# A helical minibinder against a DUF4174 protein

Our target is a DUF4174 domain-containing protein from Cyclobacteriaceae: MKGFGLVVFLLVLYADTITLEDLRWKHRVLFVFPPEEQPDSFFWEVSDSLLVSFSERDLLYFVFEDSVLSNSDYTFEPLYREFLRKKYVLGSKDLCWVLIGKDGGSKMRREGSLPDWDELFGVIDAMPMRVREMGRMVGS

We start from this 66-residue minibinder: QHHRPFADMTPKEQMAVLITKHKIRQTKHRMKKLARRAKTSGKAARQLVEAAKTLPALLRELDRLR

In silico complex, binder last:
């Protein structure tokens, strides 16, 4: 009983701090790593219509600056942020972003430009799981 | 202050809450970045003041929706 109470207490303390595995099969993920040079000149902004489009696709974004900006309340532990950076930036000094599918696999990676939203959504909407999701919404 | 449960809202109301919460997050994030630049940039300092002016209205809108 005492160990159970401690475990529950620790889970509450870390409710918004996650790993990528916690999102698997629930969310698509867009990781955004701002450019190394002049990072304070990089501004990430998402319109209302883009936010709706992200929500329709279960898409969470995370912009890795001093803190993590997201369309969610989730964040990552600082050492885990370093792990993600080492895994996905691959030595780039320029803006880099990666689309992660619901299966946790990398589906699309670009350097040097913001996402072309039509292209990104086209990639997502062609995914088999996304096609099934859209079929369930129409059928229900 | 009493807030309606999110689950009791209509889908339109739920989306409005999520959008307003996201605007608040974006504004706070922008202000943090501008505050660092404002130490050496008068333009960034003016932009910080303008961003800060929008935050109270967003907070009131969130309270109104809930």
């Amino acid at each position: 009983m005492k160990g159970f109470g401690l475990v529950v207490f620790l889970l509450v303390l870390y409710a918004d701090t996650i790993t990528l595995e916690d999102l698997r099969w629930k969310h698509r993920v867009l990781f955004v790593f701002p450019p190394e040079e002049q990072p304070d000149s990089f501004f990430w902004e998402v319109s209302d219509s883009l936010l709706v489009s992200f929500s329709e696709r279960d898409l969470l974004y995370f912009v890795f600056e001093d803190s993590v900006l997201s369309n969610s309340d989730y964040t990552f532990e600082p050492l885990y942020r370093e792990f993600l950076r080492k895994k996905y930036v691959l030595g780039s000094k320029d803006l880099c972003w990666v689309l992660i599918g619901k299966d946790g696999g990398s589906k699309m990676r670009r350097e040097g430009s913001l996402p072309d939203w039509d292209e990104l959504f086209g990639v997502i909407d062609a995914m088999p799981m996304r096609v099934r999701e859209m079929g369930r919404m129409v059928g229900s | 202050q009493h807030h309606r449960p999110f689950a009791d809202m209509t889908p339109k109301e739920q989306m409005a809450v999520l959008i307003t919460k996201h605007k608040i997050r974006q504004t706070k994030h922008r202000m943090k970045k501008l505050a660092r630049r404002a130490k050496t940039s008068g333009k960034a300092a003016r932009q910080l003041v303008e961003a800060a002016k929008t935050l109270p209205a967003l907070l009131r809108e969130l309270d109104r929706l809930r």

The binder lays its first helix across a site of mixed chemistry. The target offers acids, including Asp40, Asp48, Glu65, Asp66 and Asp73, along with nonpolar surface at Phe43, Leu51, Val52 and Leu69, and the hydroxyl of Tyr61. Every structure and outcome here is computed, and none is measured.

Each replacement is made in the binder, and each design is built on, and compared with, the best design so far.

## The acidic loops and the binder's own loop

We begin with Arg25 to Asn. The arginine rests against target Ser72 and forms a salt bridge with Asp73. The design underperforms in silico. Asparagine only grazes target Leu69, and is probably a poor substitute because it has neither the reach nor the charge to pair with the acid.

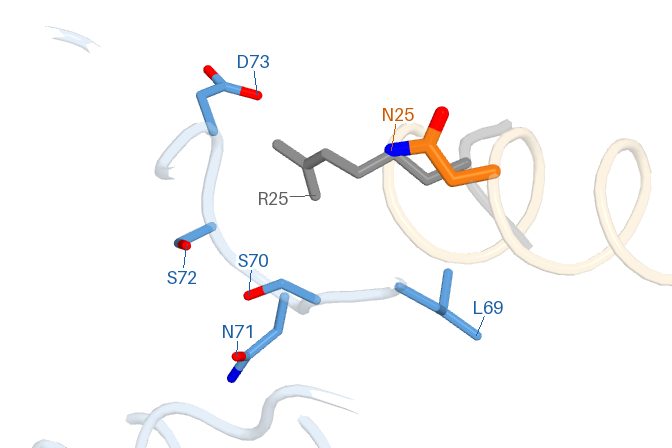
Arg25 to Asn, with the old side chain in gray, the new one in orange and target residues Leu69 through Asp73 in blue. Dashes in these pictures mark polar contacts in a single prediction; the description keeps to bonds found in a majority of the models.

Now we pair Arg25 to Leu with Lys33 to Asn. Arg25 has the contacts just described, while Lys33 hydrogen-bonds to the target backbone at Pro39 and Phe42, lies against Asp40 and Phe43, and pairs with Glu65. The predicted loss is large. The model cannot place the binder reliably. Removing positive charges from an acidic site is a plausible cause, but we cannot divide the blame.

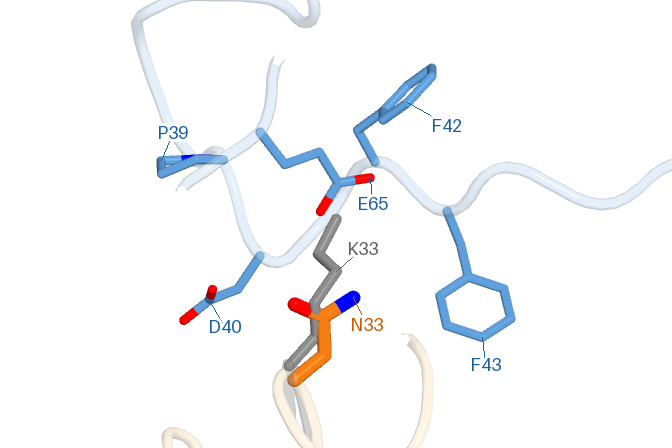
Lys33 to Asn, with target Pro39, Asp40, Phe42, Phe43 and Glu65.

Next is Lys39 to Pro, in a binder loop where the lysine has no lasting contact with the target. This design is superior by the score, and we carry Pro39 forward. Proline makes no lasting contact either, so the interface does not explain the gain. It may stiffen the loop in a useful shape.

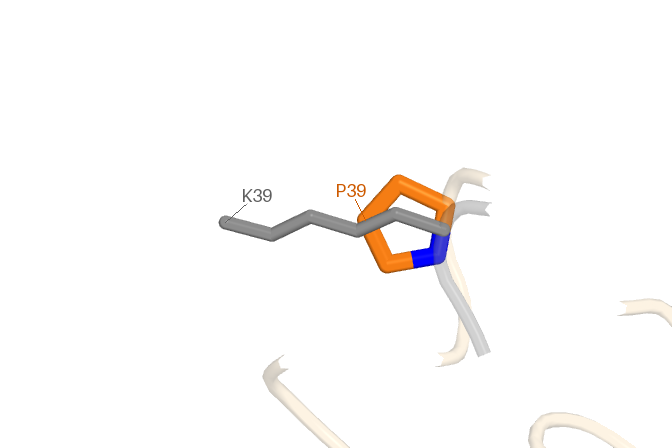
Lys39 to Pro, with no target residue near enough to be drawn.

Back on the helix, consider Lys21 to Arg. In the best design so far, this lysine forms a salt bridge with target Asp73. The replacement is predicted to be tolerated, without gain, so lysine stays. Arginine keeps the bridge, suggesting that either positive side chain serves, although binder Arg25 loses a hydrogen bond to the backbone of target Ser72.

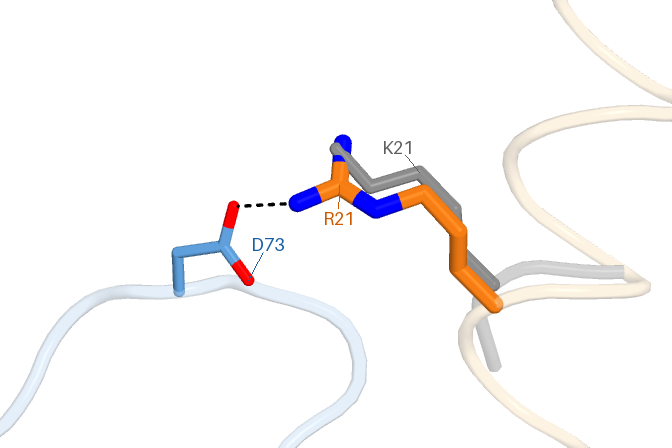
Lys21 to Arg, with target Asp73.

What about Lys21 to His, starting from that same bridge to Asp73? The design is far less likely to bind, by the model. Histidine finds no stable partner on the target. Being shorter and mostly uncharged, it presumably cannot do what lysine and arginine both do.

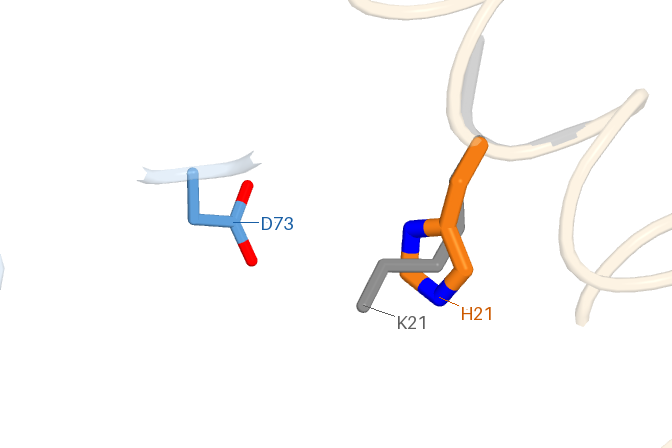
Lys21 to His, with target Asp73.

Further along the helix comes Arg36 to Phe. This arginine pairs with the target's Asp40 and Asp66. The result is a predicted loss. Phenylalanine holds no steady contact, and a large nonpolar ring is likely a poor match for these acids.

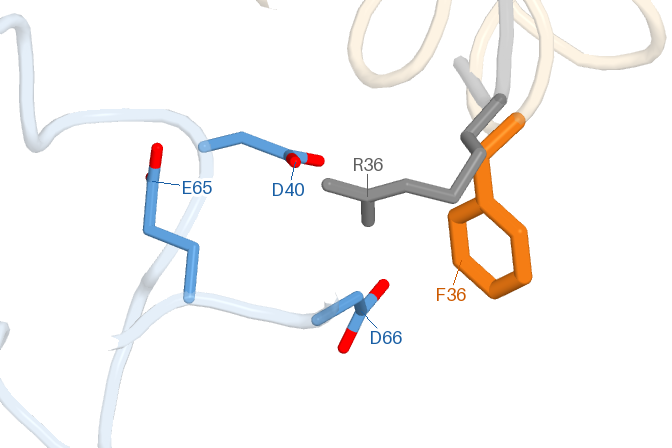
Arg36 to Phe, with target Asp40, Glu65 and Asp66.

## Around the target's Tyr61, Glu65 and Val52

We turn to His22 to Trp. The histidine sits against target Leu51, Tyr61 and Asn71, and hydrogen-bonds to Tyr61. The design is inferior by the score. Tryptophan still touches Leu51 and Asn71, but bonds to the Asn71 backbone instead. Binder Gln26 picks up a bond to Tyr61, while binder Lys21 loses its bridge to Asp73. The larger ring seems to disturb the local arrangement.

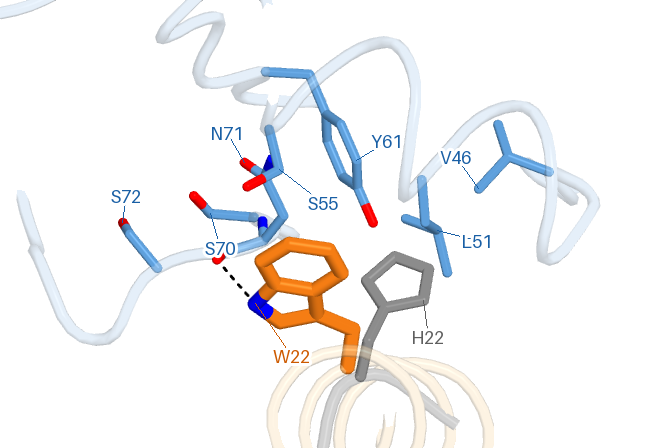
His22 to Trp, with target residues including Leu51, Tyr61 and Asn71.

Two turns along, we have His29 to Arg. This histidine hydrogen-bonds to target Glu65 and nestles against both Glu65 and Leu69. The replacement is predicted to be severely damaging, and no dependable binding pose emerges. A positive charge might seem suited to a glutamate, but the position may depend on histidine's compact shape and bonding geometry.

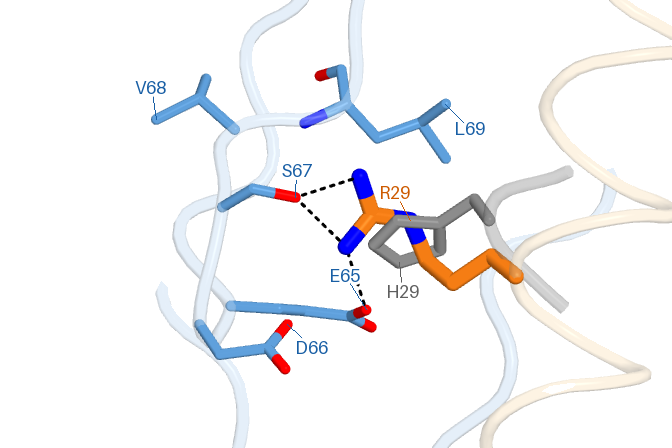
His29 to Arg, with target Glu65 through Leu69.

Then His22 to Tyr changes the residue that touches target Leu51 and Asn71 and bonds to Tyr61. It underperforms in silico. The new tyrosine lies against target Val46 and Leu51 and bonds to the Val46 backbone, while binder Gln26 gains a bond to the backbone of target Trp44. As with tryptophan, new bonds apparently fail to compensate for a bulkier ring that gives up Tyr61.

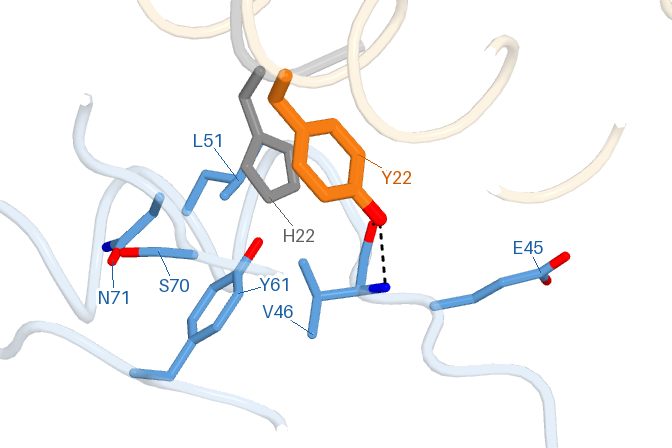
His22 to Tyr, with target residues including Val46, Leu51 and Tyr61.

Toward the start of the helix, take Met15 to Leu. The methionine leans on target Val52. The design is far inferior by the score. Leucine merely brushes target Ser55, binder Ile19 loses contact with Asp48, and binder Arg25 loses its bond to the Ser72 backbone. Both side chains are hydrophobic, so methionine's reach and flexibility are probably what matter.

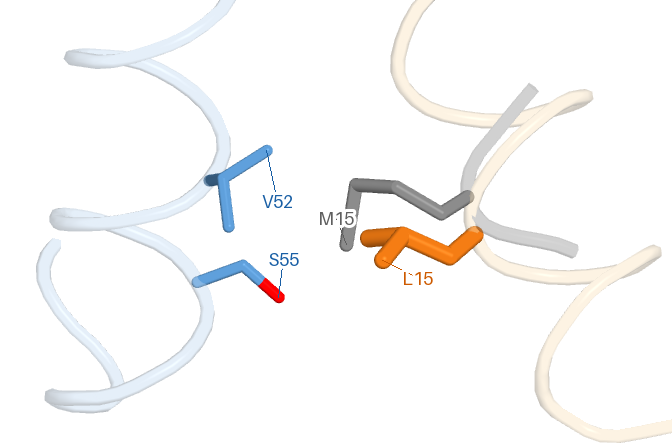
Met15 to Leu, with target Val52 and Ser55.

Now we combine His22 to Asn with Lys23 to Arg. The histidine bonds to target Tyr61, and the lysine forms a salt bridge with target Asp48. This design outperforms the best so far in silico, and both replacements are carried forward. Asn22 keeps the Tyr61 bond and touches Leu51 and Asn71, while Arg23 keeps the bridge. With such similar contacts, this design alone cannot tell us which replacement helps.

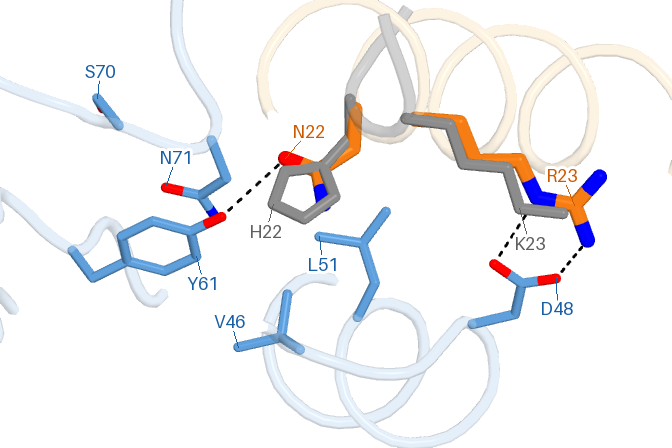
His22 to Asn and Lys23 to Arg, with target residues including Asp48, Leu51, Tyr61 and Asn71.

## Facing the target's Asp66 and Asp73

Next comes Arg36 to His. In the best design so far, the arginine pairs with target Asp66. The prediction is essentially unchanged, and we keep arginine. Histidine only skims target Asp40, so the salt bridge appears dispensable here. The earlier loss with phenylalanine may therefore reflect its nonpolar bulk, although the surrounding design has also changed.

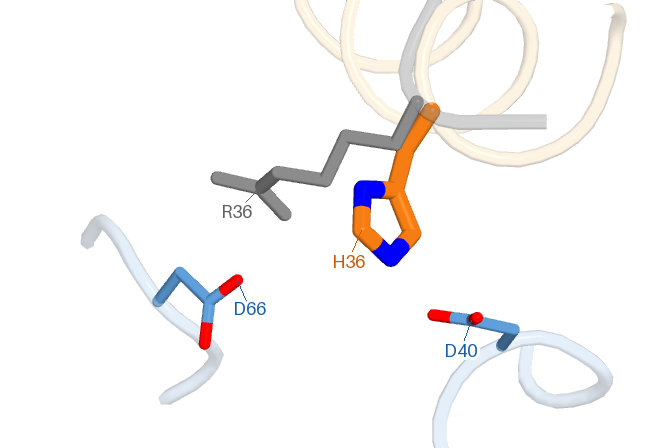
Arg36 to His, with target Asp40 and Asp66.

Consider Asn22 to Thr together with Arg25 to Phe. Asn22 touches target Leu51 and Asn71 and bonds to Tyr61. Arg25 bonds to the target backbone at Asn71 and Ser72 and pairs with Asp73. The predicted loss is large. Threonine retains only Leu51, and phenylalanine scarcely reaches target Ser70. Elsewhere, binder Leu18 meets Asn71 and binder Arg30 pairs with Glu45, while binder Lys33 loses its close fit against Glu65. The missing polar bonds likely outweigh the additions, though neither replacement is isolated.

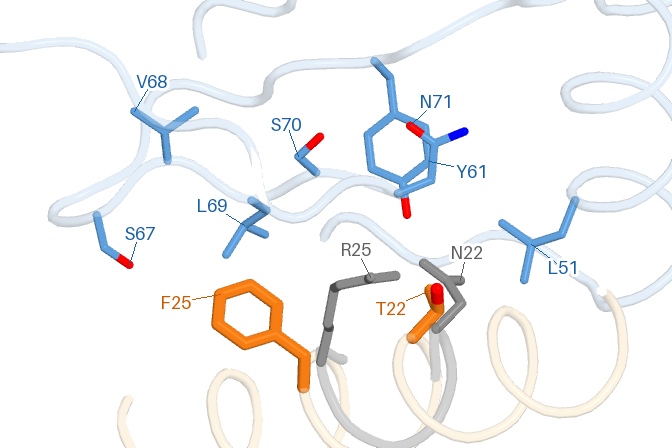
Asn22 to Thr and Arg25 to Phe, with target Leu51, Tyr61 and Ser67 through Asn71.

## The target helix at Asp48 and Leu51

We move to Ile19 to Leu. The isoleucine lies against target Asp48 and Leu51. The two designs are about level by the score, so isoleucine stays. Leucine keeps those contacts and adds Val52, and binder Arg30 gains a bridge to target Glu45. Extra contacts, we see, need not improve the prediction.

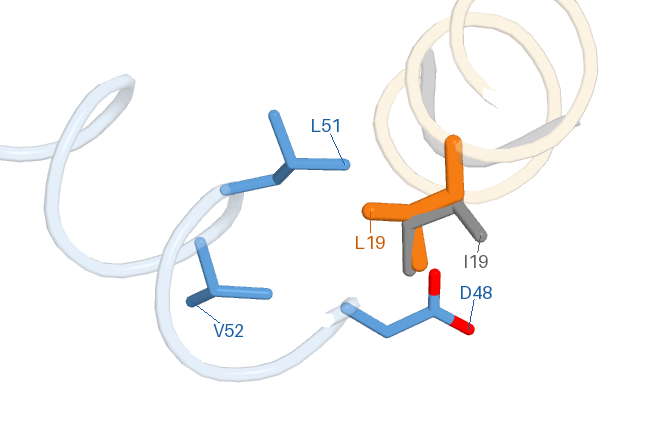
Ile19 to Leu, with target Asp48, Leu51 and Val52.

Ile19 to Met changes the same contact with Asp48 and Leu51. It is predicted to be tolerated, and is not carried forward. Methionine covers the same residues, and binder Met15 now also touches target Leu51. This position seems to accept several hydrophobic shapes.

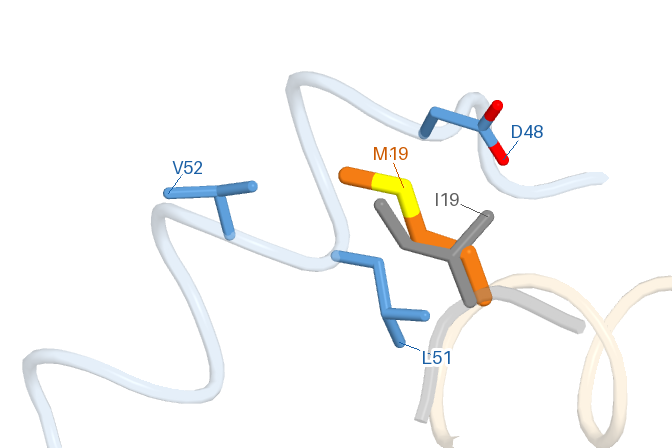
Ile19 to Met, with target Asp48, Leu51 and Val52.

Now Met15 to Leu comes with Ile19 to Glu, altering the side chains that cover target Val52, Asp48 and Leu51. The design is much less likely to bind, by the model, which settles on no convincing placement. Glutamate may be repelled by Asp48, but Leu15 alone already brings a large predicted loss, so glutamate's share is unknown.

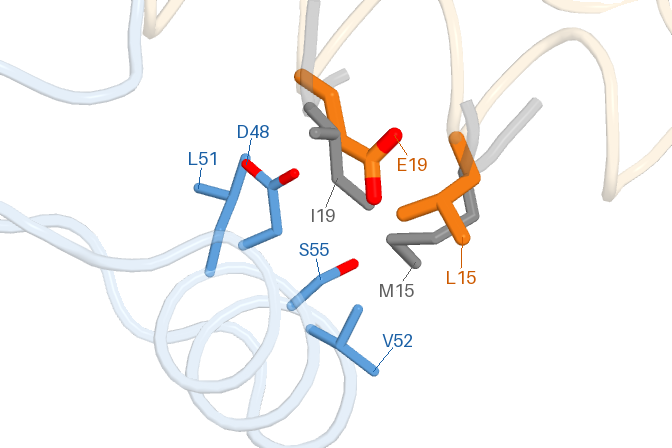
Met15 to Leu and Ile19 to Glu, with target Asp48, Leu51, Val52 and Ser55.

Ile19 to Arg puts a positive charge where isoleucine meets Asp48 and Leu51. It is predicted to be damaging. Arginine lies against both target residues but forms no salt bridge with the acid. The contacts alone do not explain the loss, though partly burying an unpaired charge could.

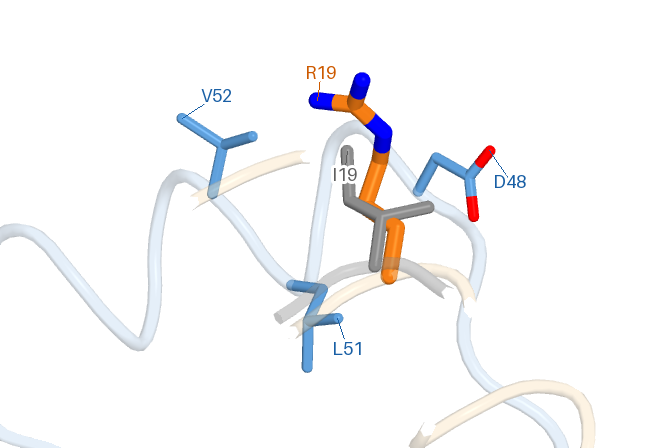
Ile19 to Arg, with target Asp48, Leu51 and Val52.

## Beside the target's Ser67 and Tyr61

Take Lys32 to Pro, within the binder helix, where the lysine makes only glancing contact with target Ser67. The replacement is predicted to be advantageous, and we carry it forward. Proline itself has no lasting target contact. Binder Leu34 now meets target Phe43, while binder Lys33 loses its close fit against Glu65 and binder Arg36 its bridge to Asp66. Proline usually disrupts helices, and here a local bend might bring Leu34 into place, but that is an inference.

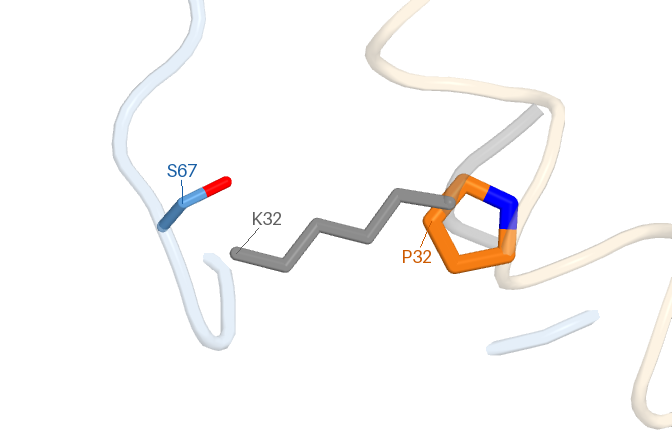
Lys32 to Pro, with target Ser67.

Asn22 to His restores the starting residue where asparagine now touches target Leu51 and bonds to Tyr61. The design performs about equally in silico, so asparagine stays. Histidine keeps the bond and rests against target Val46, Leu51, Tyr61 and Asn71. This tie suggests that Arg23 accounts for the earlier paired gain, although Pro32 has arrived in between.

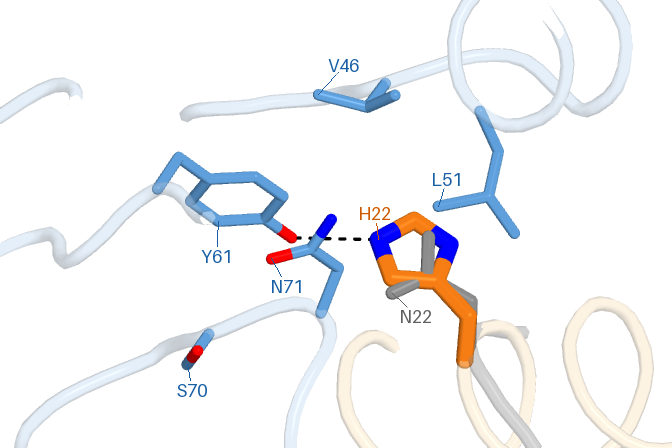
Asn22 to His, with target Val46, Leu51, Tyr61, Ser70 and Asn71.

## The interface as a whole

The best design overall is: QHHRPFADMTPKEQMAVLITKNRIRQTKHRMPKLARRAPTSGKAARQLVEAAKTLPALLRELDRLR

It carries His22 to Asn, Lys23 to Arg, Lys32 to Pro and Lys39 to Pro. It is far superior to the start by the score, and its interface is predicted with confidence.

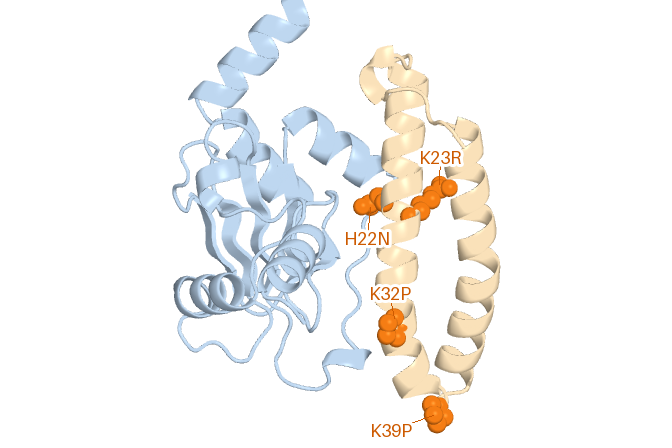
The final complex, with the target in pale blue, the binder in pale orange and the side chains that differ from the start as orange spheres.

So what does this target want? The predictions favor a helix that brings positive charge to the target's acids and hydrophobic side chains to its nonpolar patches. On the binder, they favor methionine at 15, reaching target Val52, and isoleucine, leucine or methionine at 19. Position 22 does best with asparagine or histidine bonding to target Tyr61, and position 29 with histidine against Glu65.

They also favor long, positive binder side chains: Arg23 for target Asp48, Arg25 for Asp73, and probably Lys33 for Glu65, though that lysine is never replaced alone. Lysine or arginine is preferred at 21, even though its bridge is not seen in every model, while 36 also accepts histidine. Prolines at 32 and 39 help without steady contacts of their own, perhaps by shaping this particular backbone.

The predictions argue against leucine at 15, charge at 19, histidine at 21, large rings at 22, neutral residues at 25, arginine at 29 and phenylalanine at 36. Even on this acidic surface, they favor a positive charge only where its shape and reach suit the position.